# A nanobody against a barrier-to-autointegration factor-like protein

The target was the barrier-to-autointegration factor-like protein from Anthophila: MSSTSQKHKNFVAEPMGDKPVTDLAGVGEVLGRRLEAAGFDKAYVVLGQYLVLKKNRELFQEWMKDACSANAKQSSDCYQCLSDWCEEFL

The starting nanobody, numbered sequentially along its chain, was: QVQLVETGGGLVQPGGSLRLSCTASGFTISYPSTHWVRQAPGKGLEWLSGIKAARNRTFYADSVKGRFTISRDNAKNTLYLQMNSLQPDDTAVYFCAKGFMSGGELMAHYWGQGTQVTVSS

A model of the two together, with the target as the first chain:
Amino acid sequence: MSSTSQKHKNFVAEPMGDKPVTDLAGVGEVLGRRLEAAGFDKAYVVLGQYLVLKKNRELFQEWMKDACSANAKQSSDCYQCLSDWCEEFL
Amino acid sequence: QVQLVETGGGLVQPGGSLRLSCTASGFTISYPSTHWVRQAPGKGLEWLSGIKAARNRTFYADSVKGRFTISRDNAKNTLYLQMNSLQPDDTAVYFCAKGFMSGGELMAHYWGQGTQVTVSS
Repeated sequence: MSSTSQKHKNFVAEPMGDKPVTDLAGVGEVLGRRLEAAGFDKAYVVLGQYLVLKKNRELFQEWMKDACSANAKQSSDCYQCLSDWCEEFL
Repeated sequence: QVQLVETGGGLVQPGGSLRLSCTASGFTISYPSTHWVRQAPGKGLEWLSGIKAARNRTFYADSVKGRFTISRDNAKNTLYLQMNSLQPDDTAVYFCAKGFMSGGELMAHYWGQGTQVTVSS
């Protein structure tokens, strides 16, 4: 896909460990601070939400819009980053 | 220094077999997934097979399914491709790659330099 960024590739390259939420594709400093304020300070916490929503794209992207005011591109990039990570590691 | 080195190529008769090896140094072969890709003379890259980190899941292109088997040995940091029932149109340079699949495309972080396989009577 033409939307696959270096940030996306870097995230999927290895186990996520304790990586901050801002390591997720689509999540910059602004969205990261908003997610941190909502209790989502680590990538693995956002993964938890993705899994609780059963990997449903529409539900996850709507949650991001509600939780951190993500626009459509940001939430789509984050969703795809987590989806690709899960395909490699889960 | 991160490096992938393919070996095991050569000349083989139609119907024959070869086993390719790809040895990694500077990183572990176990994640993300590792893949075999080939490039026939005058053609583009063709993804053949991958083995994912999770649960050692293996995947194959339809063109090689049933004839080729991917495997890895984490202790030797080595990826293998067992190729059986080789035909002249399997002639290509074979590369190993470290990366992941996204939307049907291989997003490779590292490539080997390739090994030539020639199938000819």

Nothing here was measured experimentally; all structures and binding effects were predicted by computation.

## The CDR loops and the target's helices

The first design combined the nanobody mutations Tyr31→Met, Arg57→Trp and His109→Trp. Tyr31, in CDR1, had rested against target Glu14, Pro15 and Phe89, and Arg57, in CDR2, had hydrogen-bonded to the backbone of target Glu87. His109, in CDR3, had bonded to the backbone of target Lys9 and touched Ala13. Predicted affinity was essentially unchanged, and the starting nanobody remained the incumbent. Trp109 kept the bond and added packing against target Lys9 and Val12, while nanobody Lys52 reached the target Glu87 backbone. Met31 lost target Glu14 and Trp57 found no lasting partner, so gains and losses may have cancelled.

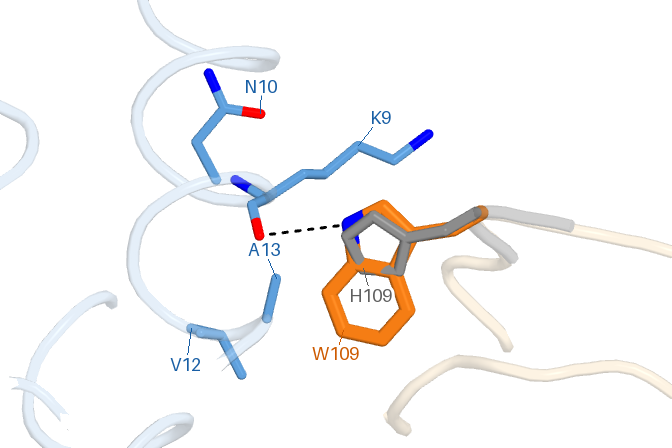
His109→Trp beside target Lys9, Val12 and Ala13, with the old side chain gray, the new one orange and target residues blue. Only one of the repeated predictions is pictured each time, with dashes for its possible hydrogen bonds; some don't hold up in repeat predictions, and the text doesn't count them.

Gly103→Gln added a side chain at a CDR3 position that had made no persistent contact. Predicted affinity rose, and this design became the incumbent. The glutamine lay against target Gln80, probably extending the interface along that helix.

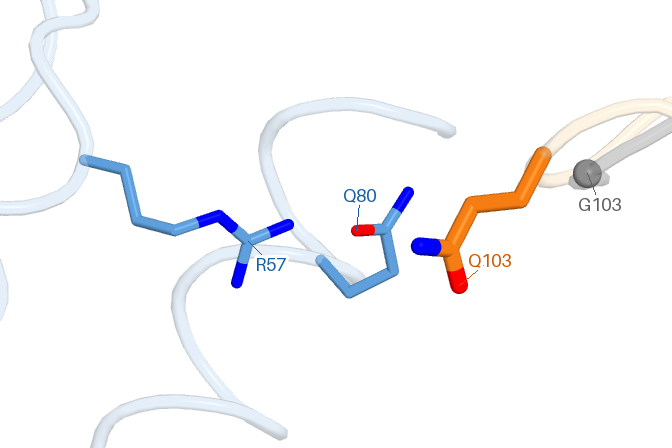
Gly103→Gln with target Arg57 and Gln80.

Pro32→Ala, Ala53→Ser and Ser102→Tyr came next. Pro32 had touched target Ala13, Ala53 had grazed target Glu88 and Phe89, and Ser102 had hydrogen-bonded to target Asp84. The predicted loss was large. The nanobody could not be placed reliably; tyrosine may have been too bulky for the serine's site, though its effect was not isolated.

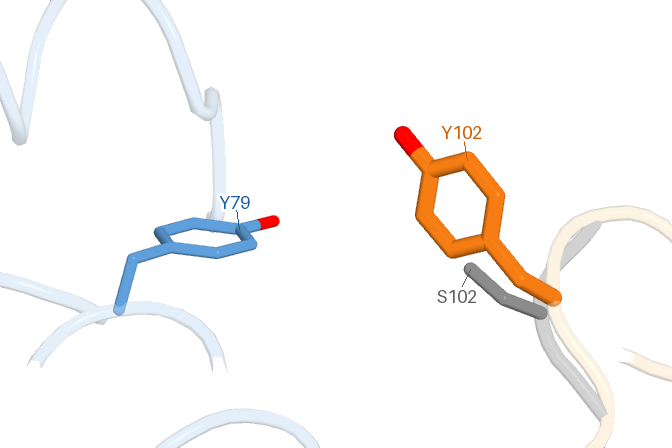
Ser102→Tyr near target Tyr79, with the old binder laid onto the new pose.

Another design carried Tyr31→Val, Arg57→His and Phe100→Val. Tyr31 had covered the patch around target Pro15, Arg57 had bonded to the backbone of target Glu87 and Leu90, and CDR3's Phe100 had nestled among target His8, Lys9, Val12, Asp84 and Glu88. This was a far poorer predicted binder, with an uncertain orientation. Removing a ring that bridged the target's helices was a plausible cause, but the other mutations could have contributed.

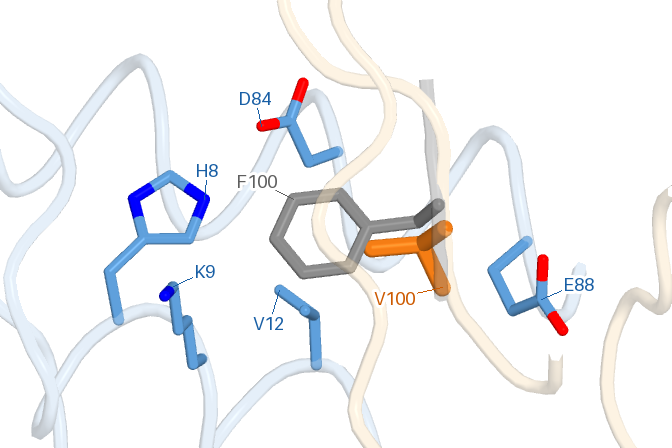
Phe100→Val among target His8, Lys9, Val12, Asp84 and Glu88.

Ala53→Val, Ser102→Val and Gln103→Ile replaced the residues that had met target Glu88 and Phe89, Asp84, and Gln80, respectively. Predicted affinity fell steeply. No trustworthy arrangement emerged, though valine's lack of a hydroxyl for target Asp84 offered a partial explanation.

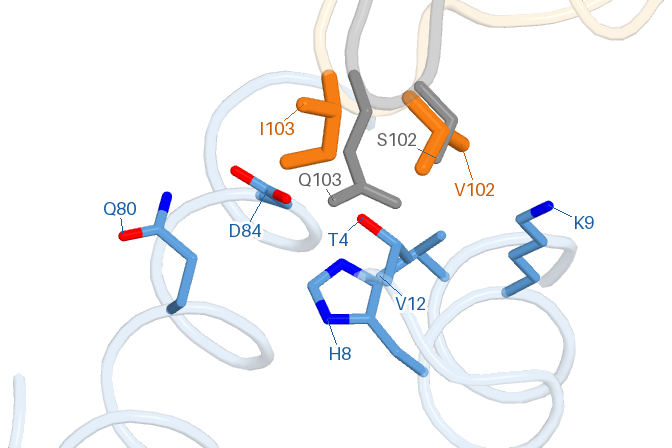
Ser102→Val and Gln103→Ile near target His8, Gln80 and Asp84, with the old binder superimposed on the new pose.

## Around the target's C-terminus

Ala54→Phe enlarged a CDR2 residue that had shared a backbone-to-backbone hydrogen bond with target Glu88 and touched Phe89 and Leu90. Predicted affinity held about level, and the incumbent stayed. The ring retained only the contact with target Phe89, so aromatic packing perhaps compensated for the lost bond.

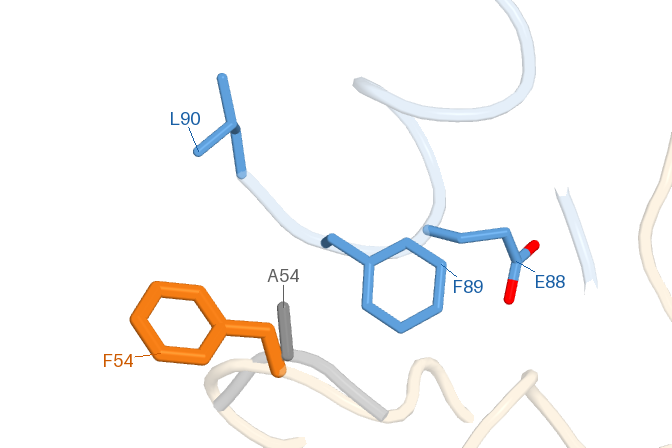
Ala54→Phe beside target Glu88, Phe89 and Leu90.

Tyr31→Arg, Arg55→Glu and Ser102→Val altered the tyrosine against target Pro15, a CDR2 arginine bonded to the target Leu90 backbone, and the serine bonded to target Asp84. A large predicted loss followed, without a dependable geometry. The target's acidic end might have repelled the new glutamate, but the serine's hydroxyl had gone too.

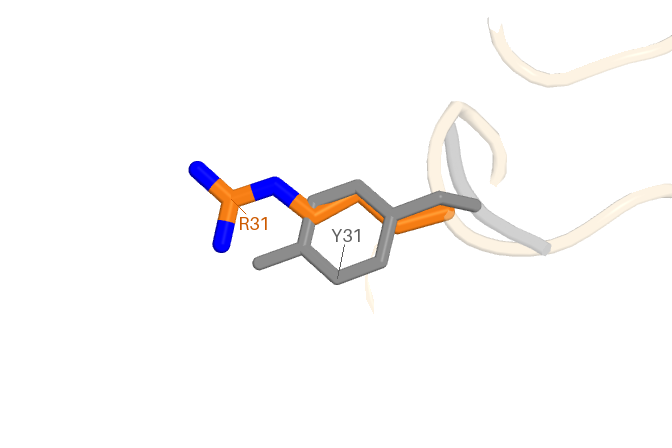
Tyr31→Arg, with the old binder laid onto the new pose and no target residue close enough to draw.

## CDR3 at target Asp84

Ser102→Asn changed only the hydrogen-bond partner of target Asp84. Predicted affinity fell sharply, and the binding mode became uncertain. Since asparagine can also donate hydrogen bonds, the site seemed to need serine's small size and short reach as well as its polarity.

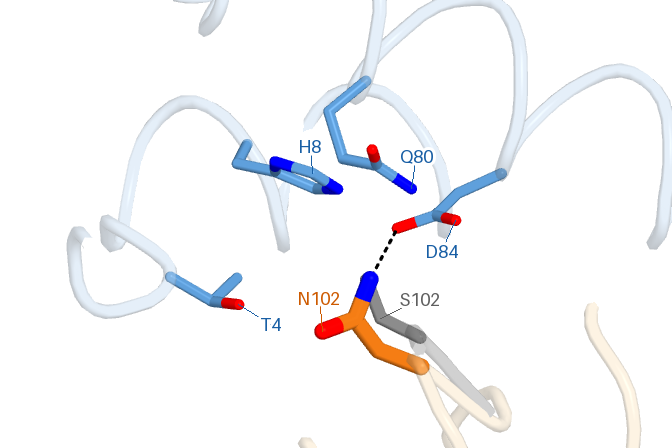
Ser102→Asn with target Thr4, His8, Gln80 and Asp84.

Tyr31→Leu, Ser102→Thr and Gln103→Leu revisited the contacts with the target's Pro15 patch, Asp84 and Gln80. The result was a poorer predicted binder, again without reliable placement. Threonine's hydroxyl might explain why the loss was milder than with the other Ser102 replacements, although the accompanying leucines confounded the comparison.

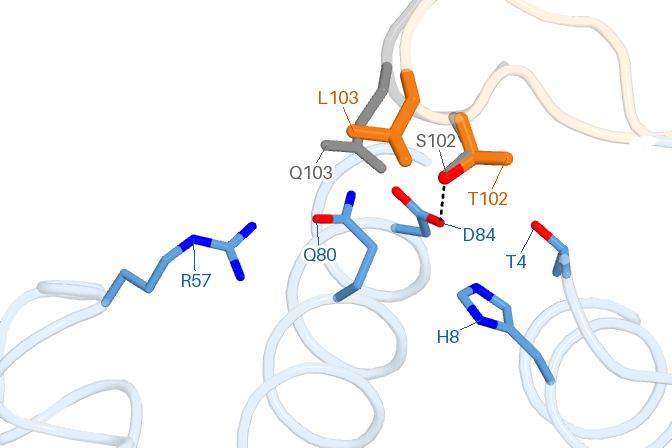
Ser102→Thr and Gln103→Leu near target His8, Gln80 and Asp84.

## Target Ala13, Glu88 and the N-terminal loop

Pro32→Ala, on its own, removed the CDR1 ring that had leaned on target Ala13. Predicted affinity hardly moved, and the mutation was not kept. Ala32 made no lasting contact and neighboring Tyr31 left its target patch, while nanobody Lys98 gained a hydrogen bond to the target Ala13 backbone, apparently an even trade.

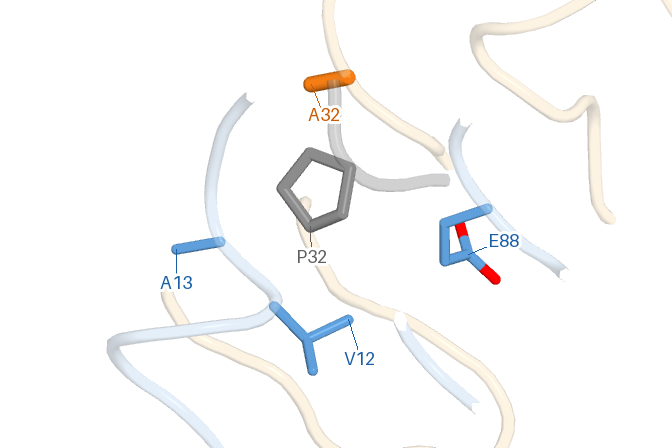
Pro32→Ala with target Val12, Ala13 and Glu88.

Ser33→Gly, Lys52→Arg and Met107→Glu spanned all three CDRs. Ser33 had bonded to target Glu88 through both backbone and side chain, Lys52 had held target Glu87 by a salt bridge and a bond to its backbone, and Met107 had lain against target Lys9. The combination brought a predicted gain and became the incumbent. Gly33 kept the backbone bond, Arg52 touched both target glutamates and formed a salt bridge with Glu88, and the nanobody's Ala53 backbone also bonded to target Glu88. Glu107 hydrogen-bonded to target Ser2 and Thr4. Better polar pairing at either site could have been responsible, so no single mutation could take the credit.

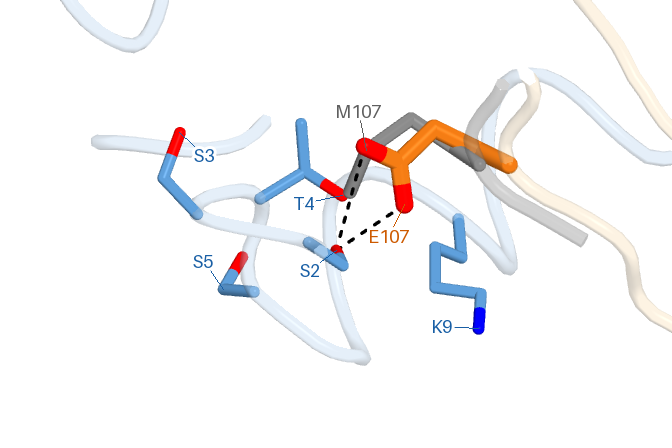
Met107→Glu beside target Ser2, Thr4 and Lys9.

Glu107→Tyr then replaced the carboxylate bonded to target Ser2 and Thr4. This design was a much poorer predicted binder. Tyrosine found no stable contact, suggesting that this polar loop preferred a compact, charged hydrogen-bond acceptor to an aromatic ring.

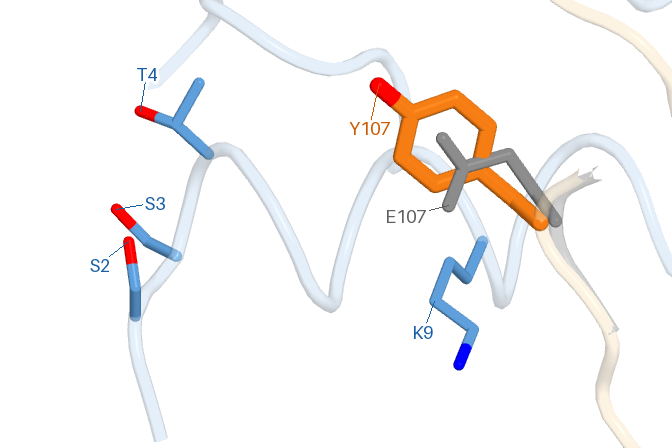
Glu107→Tyr beside target Ser2, Ser3, Thr4 and Lys9.

Pro32→Ala returned in the newer incumbent, where the proline still touched target Ala13. This time predicted affinity rose, and the mutation was carried forward. Ala32 only brushed target Glu88, nanobody Lys98 again bonded to the target Ala13 backbone, and Tyr31 lost target Glu14 and Phe89. The neighboring Gly33 may have let CDR1 settle differently, but the contacts did not clearly explain the different outcome.

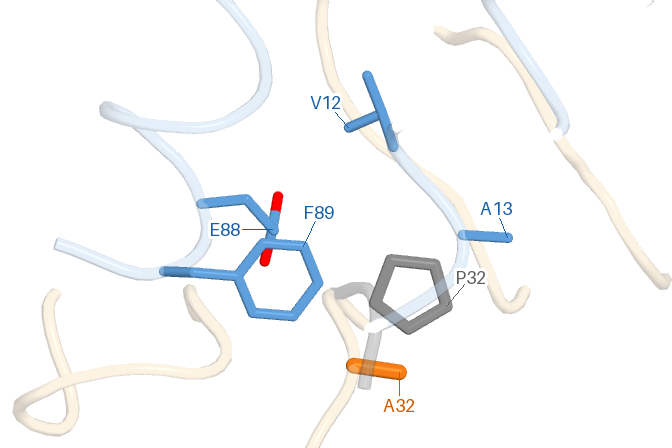
Pro32→Ala with target Val12, Ala13, Glu88 and Phe89.

## Basic side chains near target Leu90 and Ala13

Arg55→Ala shortened a side chain that by now only skimmed target Leu90. Predicted affinity fell a long way. Ala55 had no consistent partner, and nanobody Lys98 lost its bond to target Ala13. Arginine might have supplied longer-range attraction to the acidic target surface, which its slight direct contact would not reveal.

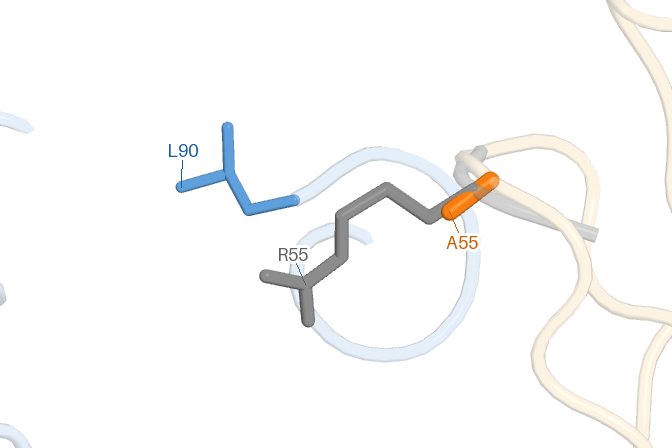
Arg55→Ala near target Leu90.

Lys98→Arg exchanged the CDR3 residue bonded to the target Ala13 backbone. The predicted loss was severe. Yet the bond survived, and nanobody Glu107 gained a salt bridge to target Lys9, so the contacts left this result unexplained.

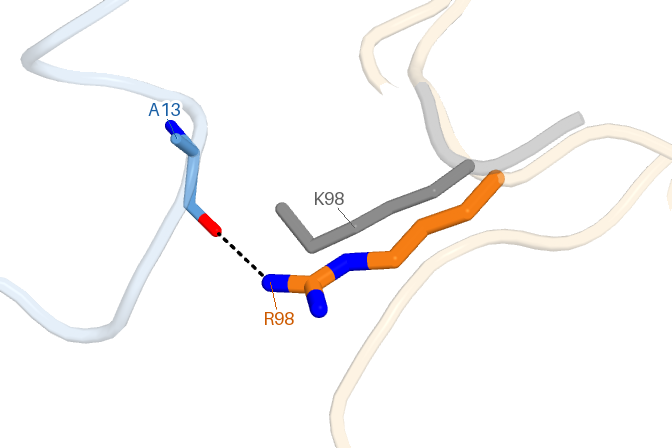
Lys98→Arg beside target Ala13.

Gly33→Leu, Arg55→Gln and Glu105→Ala replaced the glycine bonded to target Glu88 and residues lightly touching target Leu90 and Ser2, respectively. Predicted affinity fell heavily, and no convincing complex emerged. Crowding at position 33 and the loss of charge at 55 were both plausible causes.

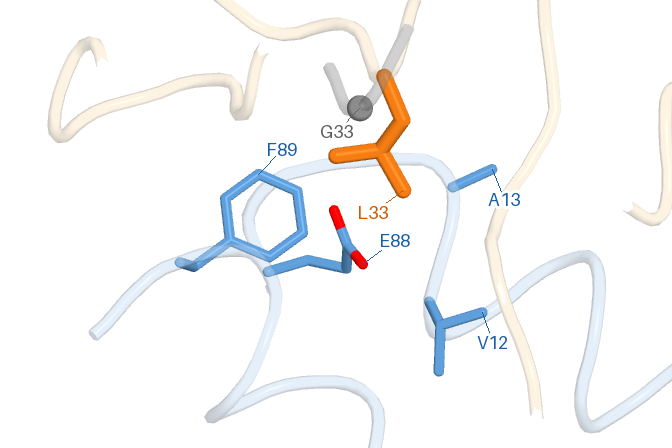
Gly33→Leu among target Val12, Ala13, Glu88 and Phe89.

## The whole interface

The best design carried Pro32→Ala, Ser33→Gly, Lys52→Arg, Gly103→Gln and Met107→Glu. It was a far better predicted binder than the start, and its interface was modelled with moderate confidence.

Its sequence was: QVQLVETGGGLVQPGGSLRLSCTASGFTISYAGTHWVRQAPGKGLEWLSGIRAARNRTFYADSVKGRFTISRDNAKNTLYLQMNSLQPDDTAVYFCAKGFMSQGELEAHYWGQGTQVTVSS

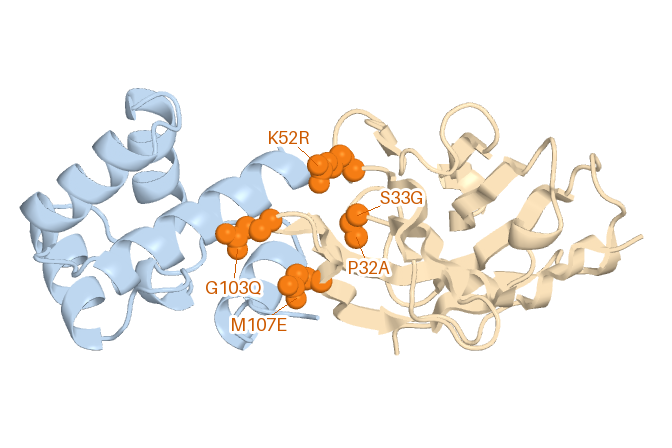
The final complex, with the target pale blue, the binder pale orange and side chains that differ from the start as orange spheres.

At the target's acidic end, the predictions favored positive charge and close backbone approach. Nanobody Arg52 paired with target Glu87 and Glu88, nanobody Arg57 joined it at Glu87, and the backbones of nanobody Gly33, Ala53 and Ala54 bonded to target Glu88. Alanine at position 32 helped only once Gly33, Arg52 and Glu107 were present.

In CDR3, they favored a small hydroxyl at 102 for target Asp84, glutamine at 103 against target Gln80, and a carboxylate at 107 for target Ser2 and Thr4. Nanobody Lys98 and His109 held the target backbone at Ala13 and Lys9, while the aromatic Phe100, never mutated alone, spanned the helices.

The predictions argued against enlarging Ser102, putting tyrosine at 107, or trimming Arg55 merely because it seemed to touch little. Even the conservative Lys98→Arg, which kept its hydrogen bond, carried a large predicted loss.